Biochemist: The starting design is a 63-residue minibinder against a DUF2147 domain-containing protein from Bacteroidota.

Starting design: QSKEEFYKALKKTVEENKADDQEVNVFETPDGNPAIEFDGMTWIFPDGTPISELPSYVREVLQ

Target: MKHIFTILFLMFTFTSLAQTCTGKWVTIDDKTGKHKSVVELYKDNGKLYGKIIYLFPREGREDNPKCTKCTDDRKNKPLVGLQIVRELTWNGKEWTSGTIIDPENGKIYKVSLWLNPLNDDVLLVRGYIGILYRTQNWLRLPDKD

How does it sit?

Structural biologist: It has no reliable placement on the target. Every structure and binding effect here is a computer prediction, not a measurement.

Biochemist: My colleague thinks the N17L mutant binds more poorly than the starting design. Is that true?

Structural biologist: No, predicted binding is comparable. With either asparagine or leucine at this position in helix 1, the binder finds no definite pose. The start remains our baseline, the design that each swap builds on.

Biochemist: After N17I, how well does it bind?

Structural biologist: Probably about as well as before. Ile17 grazes the target's Leu132 in the model, apparently too lightly to matter, so the baseline stays.

Biochemist: How do leucine and isoleucine compare as replacements?

Structural biologist: Both trade asparagine's polar amide for a hydrophobic group, and neither improves the prediction.

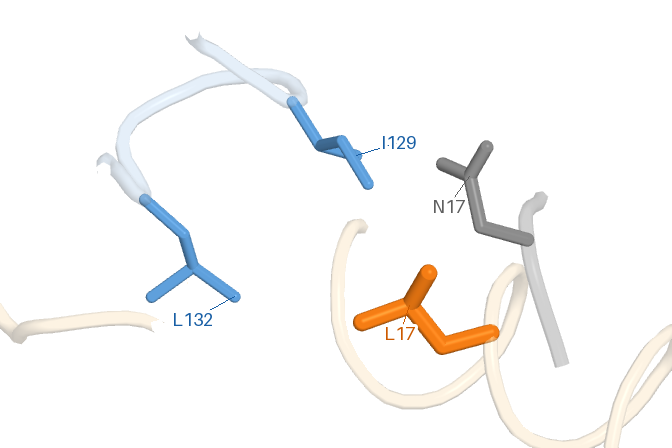
The N17L swap, with the old side chain gray, the new one orange, and target residues Ile129 and Leu132 blue. The close-ups each come from a single predicted structure, whose polar contacts are dashed; the text counts only contacts that most of the models share.



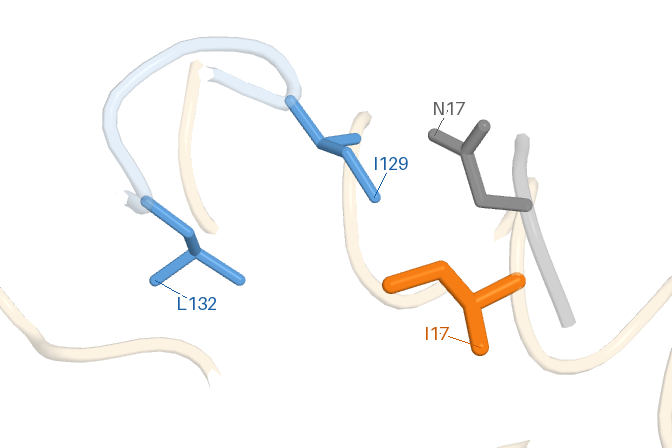
The N17I swap beside target residues Ile129 and Leu132.

Biochemist: Is F45A enhancing, neutral or detrimental for affinity?

Structural biologist: Enhancing, by prediction. The binder now has a defined pose, with Ala45, in a loop, just brushing the target's Leu132. Alanine contributes so little contact that the benefit may come from removing an obstructing ring. This mutant becomes the baseline.

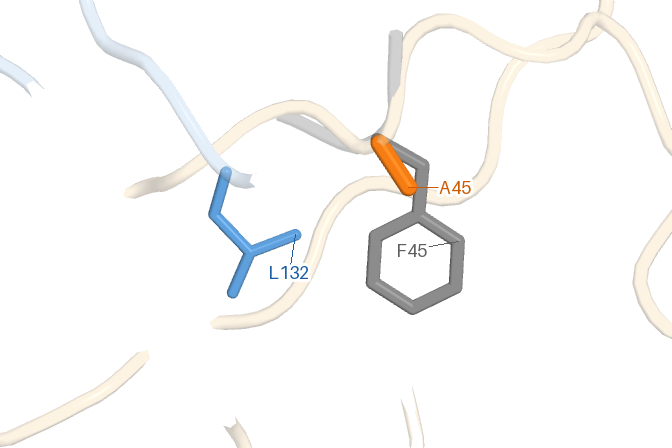
The F45A swap beside target residue Leu132.

Biochemist: Gain, loss or no change from M41K with D47S?

Structural biologist: A predicted gain. In strand 3, Met41 rested against the target's Arg134. Lys41 keeps that contact, despite the like charge, and also reaches the target's Tyr109 and Asp102, forming a salt bridge with the latter. Loop position 47 has no lasting contact before or after, and the binder's Thr13 loses the target's Ile129. The salt bridge is a plausible cause, but neither swap is isolated. Both carry forward.

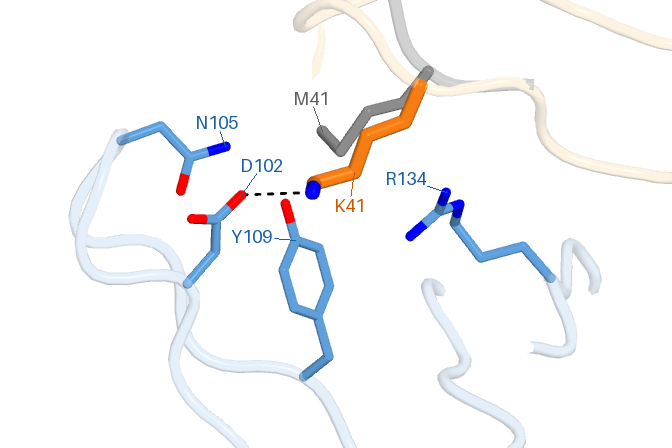
The M41K swap among target residues Asp102, Asn105, Tyr109 and Arg134.

Biochemist: My colleague expects I44V to weaken binding. Do you agree?

Structural biologist: No, modelled binding is comparable. Like isoleucine, Val44 in strand 3 lies against the target's Tyr133 and shares a backbone hydrogen bond with it, a bond that needs no side-chain atoms. The binder's Thr13 also regains the target's Ile129. The baseline keeps Ile44.

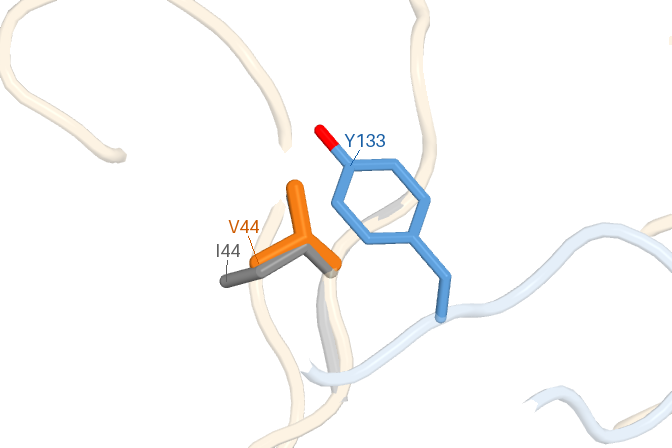
The I44V swap beside target residue Tyr133.

Biochemist: How well does it bind after D39N and P46L?

Structural biologist: Probably less well, the prediction says. Both are loop positions. Leu46 keeps proline's contact with the target's Tyr133 and adds Tyr128 and Ile131, including a backbone hydrogen bond to Ile131. But neutral Asn39 gives up a salt bridge to the target's Lys107. Elsewhere in the binder, Thr13 and Thr42 gain contacts, while Ala9, Lys41 and Trp43 lose some. The missing bridge may outweigh the additions, though the swaps cannot be separated. Neither is kept.

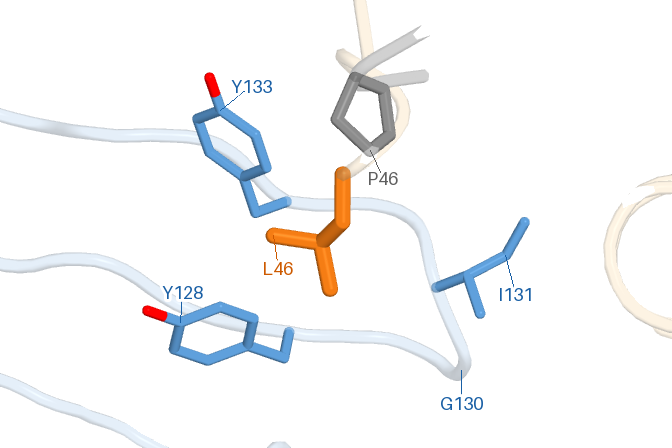
The P46L swap among target residues Tyr128, Gly130, Ile131 and Tyr133.

Biochemist: How would you classify W43E with I44V?

Structural biologist: Severely detrimental to predicted affinity. Trp43, in strand 3, spreads across the target's Tyr109, Tyr128, Ile129, Leu132, Tyr133 and Arg134, whereas the mutant has no dependable placement. Since I44V alone is neutral, W43E is the likely cause: a charged carboxylate is a poor substitute for a broad ring on this largely hydrophobic surface. The baseline stands.

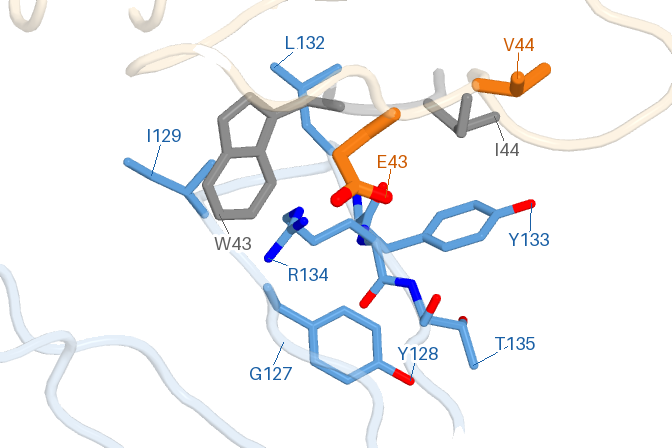
The W43E and I44V swaps laid onto the earlier pose, with target residues including Tyr128, Ile129, Leu132 and Tyr133.

Biochemist: Gain, loss or no change from A45E?

Structural biologist: A large predicted loss. Ala45 sat at the edge of the target's Leu132, and with glutamate the binder no longer settles. Both phenylalanine and glutamate fare worse than alanine, which suggests limited room; a charge beside leucine may add to the cost. Alanine stays.

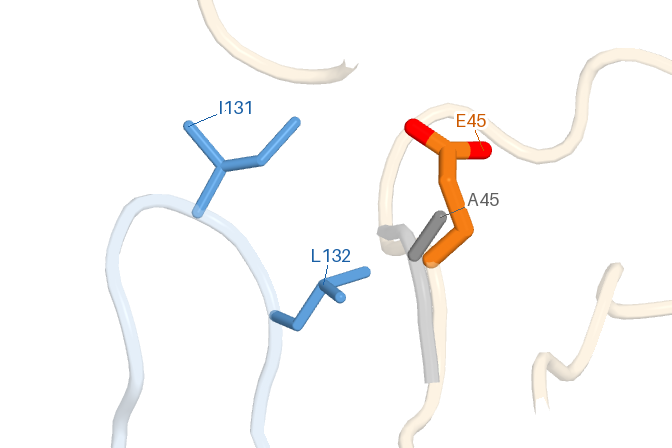
The A45E swap beside target residues Ile131 and Leu132.

Biochemist: Does A9R bind more poorly than the baseline, as my colleague suspects?

Structural biologist: Yes, the prediction agrees. In helix 1, Ala9 and Arg9 both lean on the target's Ile131, so the contacts alone don't explain the drop. The swap is set aside.

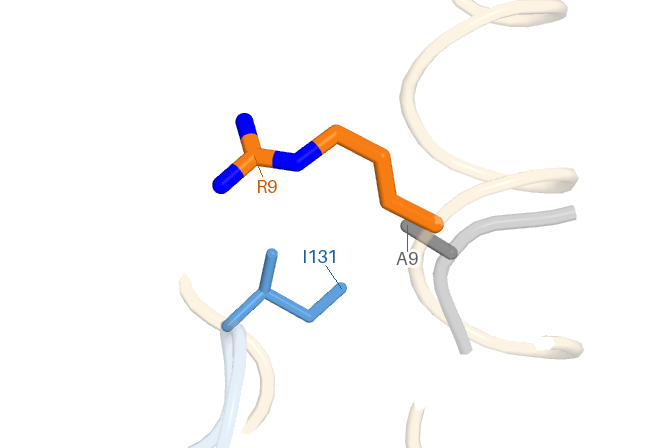
The A9R swap beside target residue Ile131.

Biochemist: After T13D and I44F, how well does it bind?

Structural biologist: Probably far less well, and the model no longer places it with confidence. Thr13, in helix 1, lay against the target's Gly130 and Leu132, while Ile44 paired with the target's Tyr133. A charge on that nonpolar patch could be responsible, as could a ring crowding the strand pairing. Both swaps are dropped.

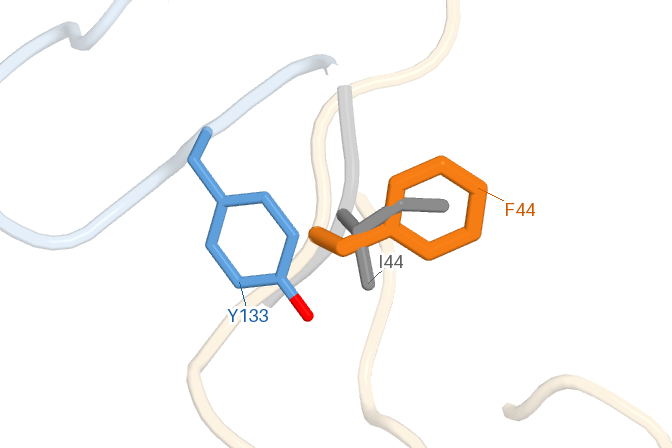
The I44F swap beside target residue Tyr133.

Biochemist: Is A9Y enhancing, neutral or detrimental?

Structural biologist: Detrimental, as computed. Tyr9 touches the target's Gly130 as well as Ile131. The binder's Thr13 picks up the target's Ile129, while Lys41 loses the target's Tyr109. With arginine also worse, a small residue seems to suit position 9 in this pose, and Ala9 remains.

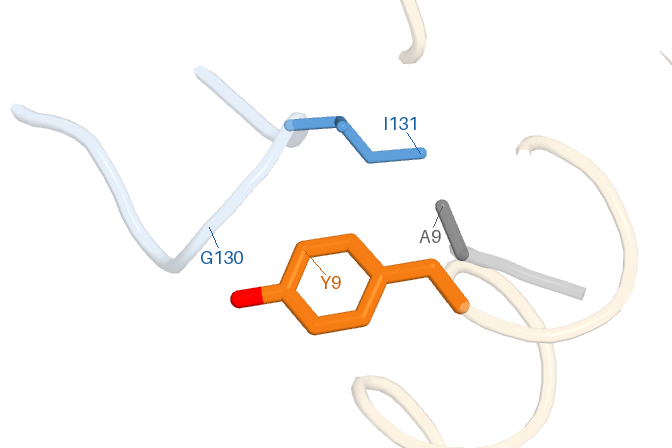
The A9Y swap beside target residues Gly130 and Ile131.

Biochemist: Gain, loss or no change from G40I with P46R?

Structural biologist: A large predicted loss, with no clear pose left. Gly40 skimmed the target's Lys31, and Pro46 rested on the target's Tyr133. Glycine permits unusual backbone angles and proline restricts them, so either swap might reshape its loop. The baseline is unchanged.

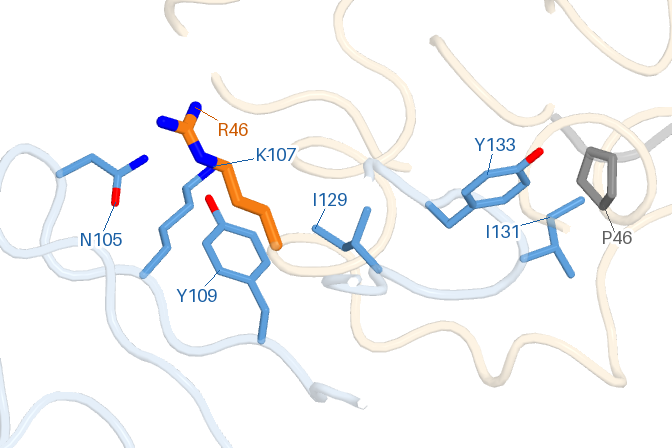
The P46R swap laid onto the earlier pose, with target residues including Lys107, Tyr109, Ile131 and Tyr133.

Biochemist: My colleague thinks Y57L binds more poorly. What is your opinion?

Structural biologist: No, it is predicted to bind far more strongly. Tyr57, in helix 2, had no consistent contact, but Leu57 nestles against the target's Ile129 and Leu132, and the pose shifts. The binder's Phe6, Ala9 and Leu10 leave the target's Ile131, and Thr49 takes it up. Asp39 now forms a salt bridge with the target's Lys31, and Glu60 gains a backbone hydrogen bond to the target's Lys107. Leucine probably fits this aliphatic patch better than the larger, more polar tyrosine. This is the new baseline.

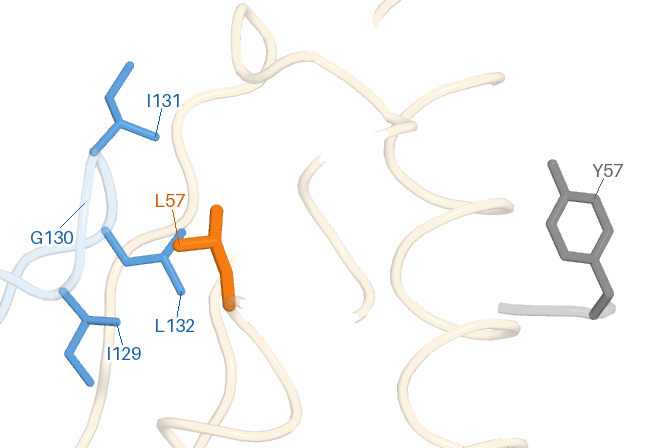
The Y57L swap, with the old binder laid onto the new pose, beside target residues Ile129, Gly130, Ile131 and Leu132.

Biochemist: How well does it bind after T49M?

Structural biologist: Probably less well, according to the model. In its loop, Met49 keeps threonine's contact with the target's Ile131 and extends to Leu132. That extra reach offers no obvious reason for the decline. Thr49 stays.

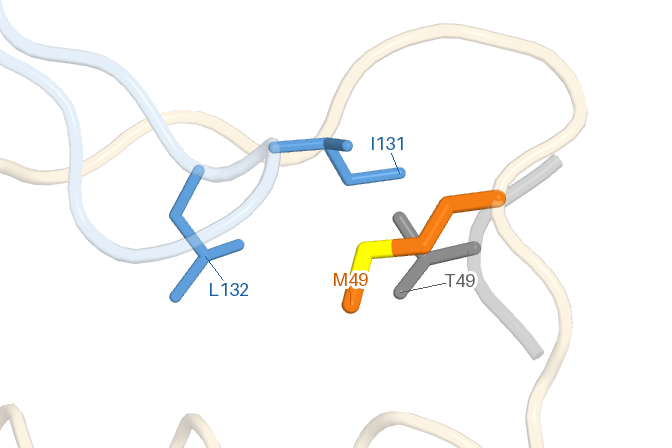
The T49M swap beside target residues Ile131 and Leu132.

Biochemist: How do you classify A45S with E60Y?

Structural biologist: Strongly detrimental in the prediction, leaving the placement uncertain. Ala45 lightly met the target's Leu132, while Glu60, in helix 2, lay on the target's Ile129 and made the backbone hydrogen bond to Lys107. Added polarity at 45 or bulk at 60 might disturb the fit. Neither carries forward.

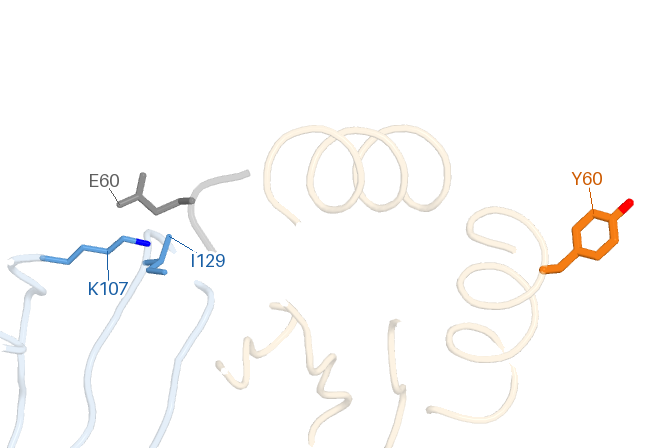
The E60Y swap laid onto the earlier pose, beside target residues Lys107 and Ile129.

Biochemist: Gain, loss or no change from Q63S?

Structural biologist: No real change is predicted. At the binder's C-terminus, Ser63 retains the backbone hydrogen bond to the target's Lys107 and adds another hydrogen bond to it. Competition from water may leave that worth little. The baseline keeps Gln63.

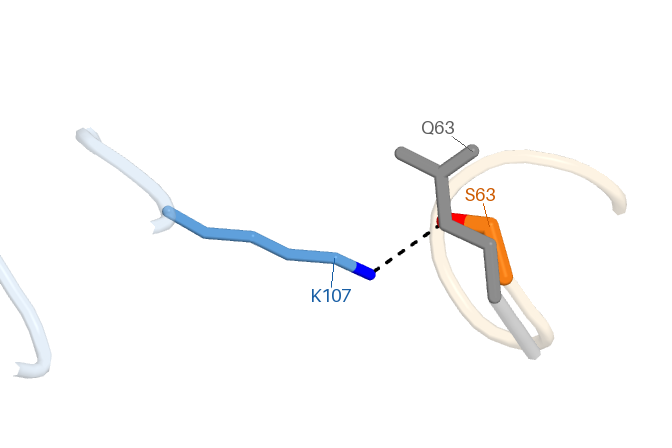
The Q63S swap beside target residue Lys107.

Biochemist: Does T42F with E60D weaken binding, as my colleague believes?

Structural biologist: Yes, predicted binding is far poorer, and no convincing pose remains. Thr42, in strand 3, only brushed the target's Tyr133 and Arg134, and a ring may not fit there. Alternatively, shortening Glu60 may upset its contacts with the target's Ile129 and Lys107. Neither swap is kept.

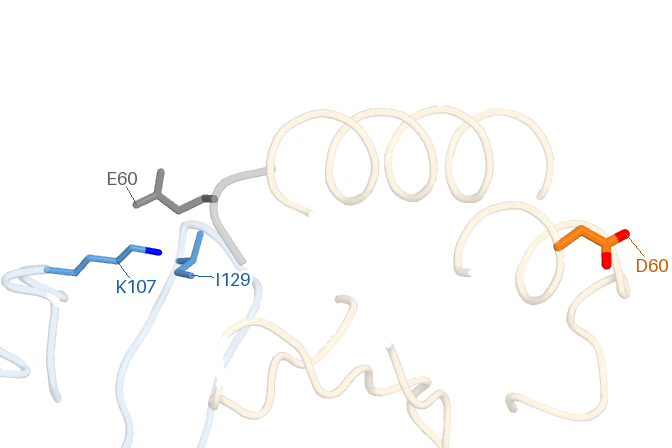
The E60D swap laid onto the earlier pose, beside target residues Lys107 and Ile129.

Biochemist: Which design comes out best overall?

Structural biologist: The one carrying F45A, M41K, D47S and Y57L. It has a confidently modelled interface and is predicted to bind far better than the start.

Final design: QSKEEFYKALKKTVEENKADDQEVNVFETPDGNPAIEFDGKTWIAPSGTPISELPSLVREVLQ

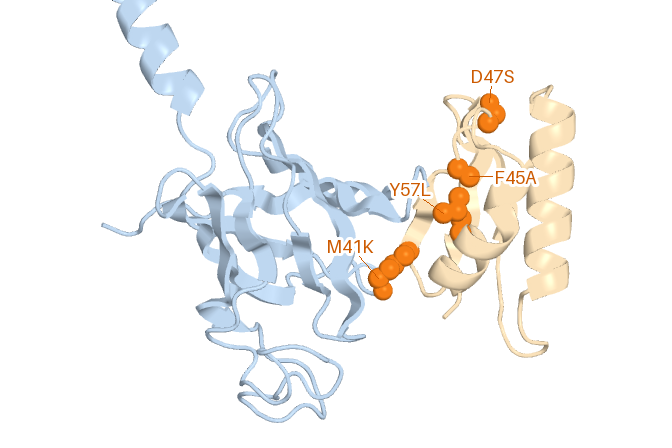
The final complex, with the target pale blue, the binder pale orange, and side chains that differ from the start as orange spheres.

Biochemist: So what does this target want from a binder?

Structural biologist: The predictions favor covering its largely hydrophobic stretch from Tyr128 to Tyr133. The binder does so with a broad aromatic at Trp43, isoleucine or valine at 44 for backbone pairing, and an aliphatic Leu57, with Pro46 and Thr49 against the target's Ile131. Around that core, acidic Asp39 meets the target's Lys31, and Glu60 and Gln63 make backbone hydrogen bonds to the target's Lys107. Lys41 lies along the target's Arg134, though its earlier salt bridge is absent from the final pose.

They also favor a small alanine at 45, and argue against an acid at 43 or 45 and bulkier residues at 9 or 49. Swaps at 13, 39, 40, 42, 46 and 60, and phenylalanine at 44, fare badly but appear only in pairs, so those warnings are less certain. Extra contacts alone do not ensure better predicted binding.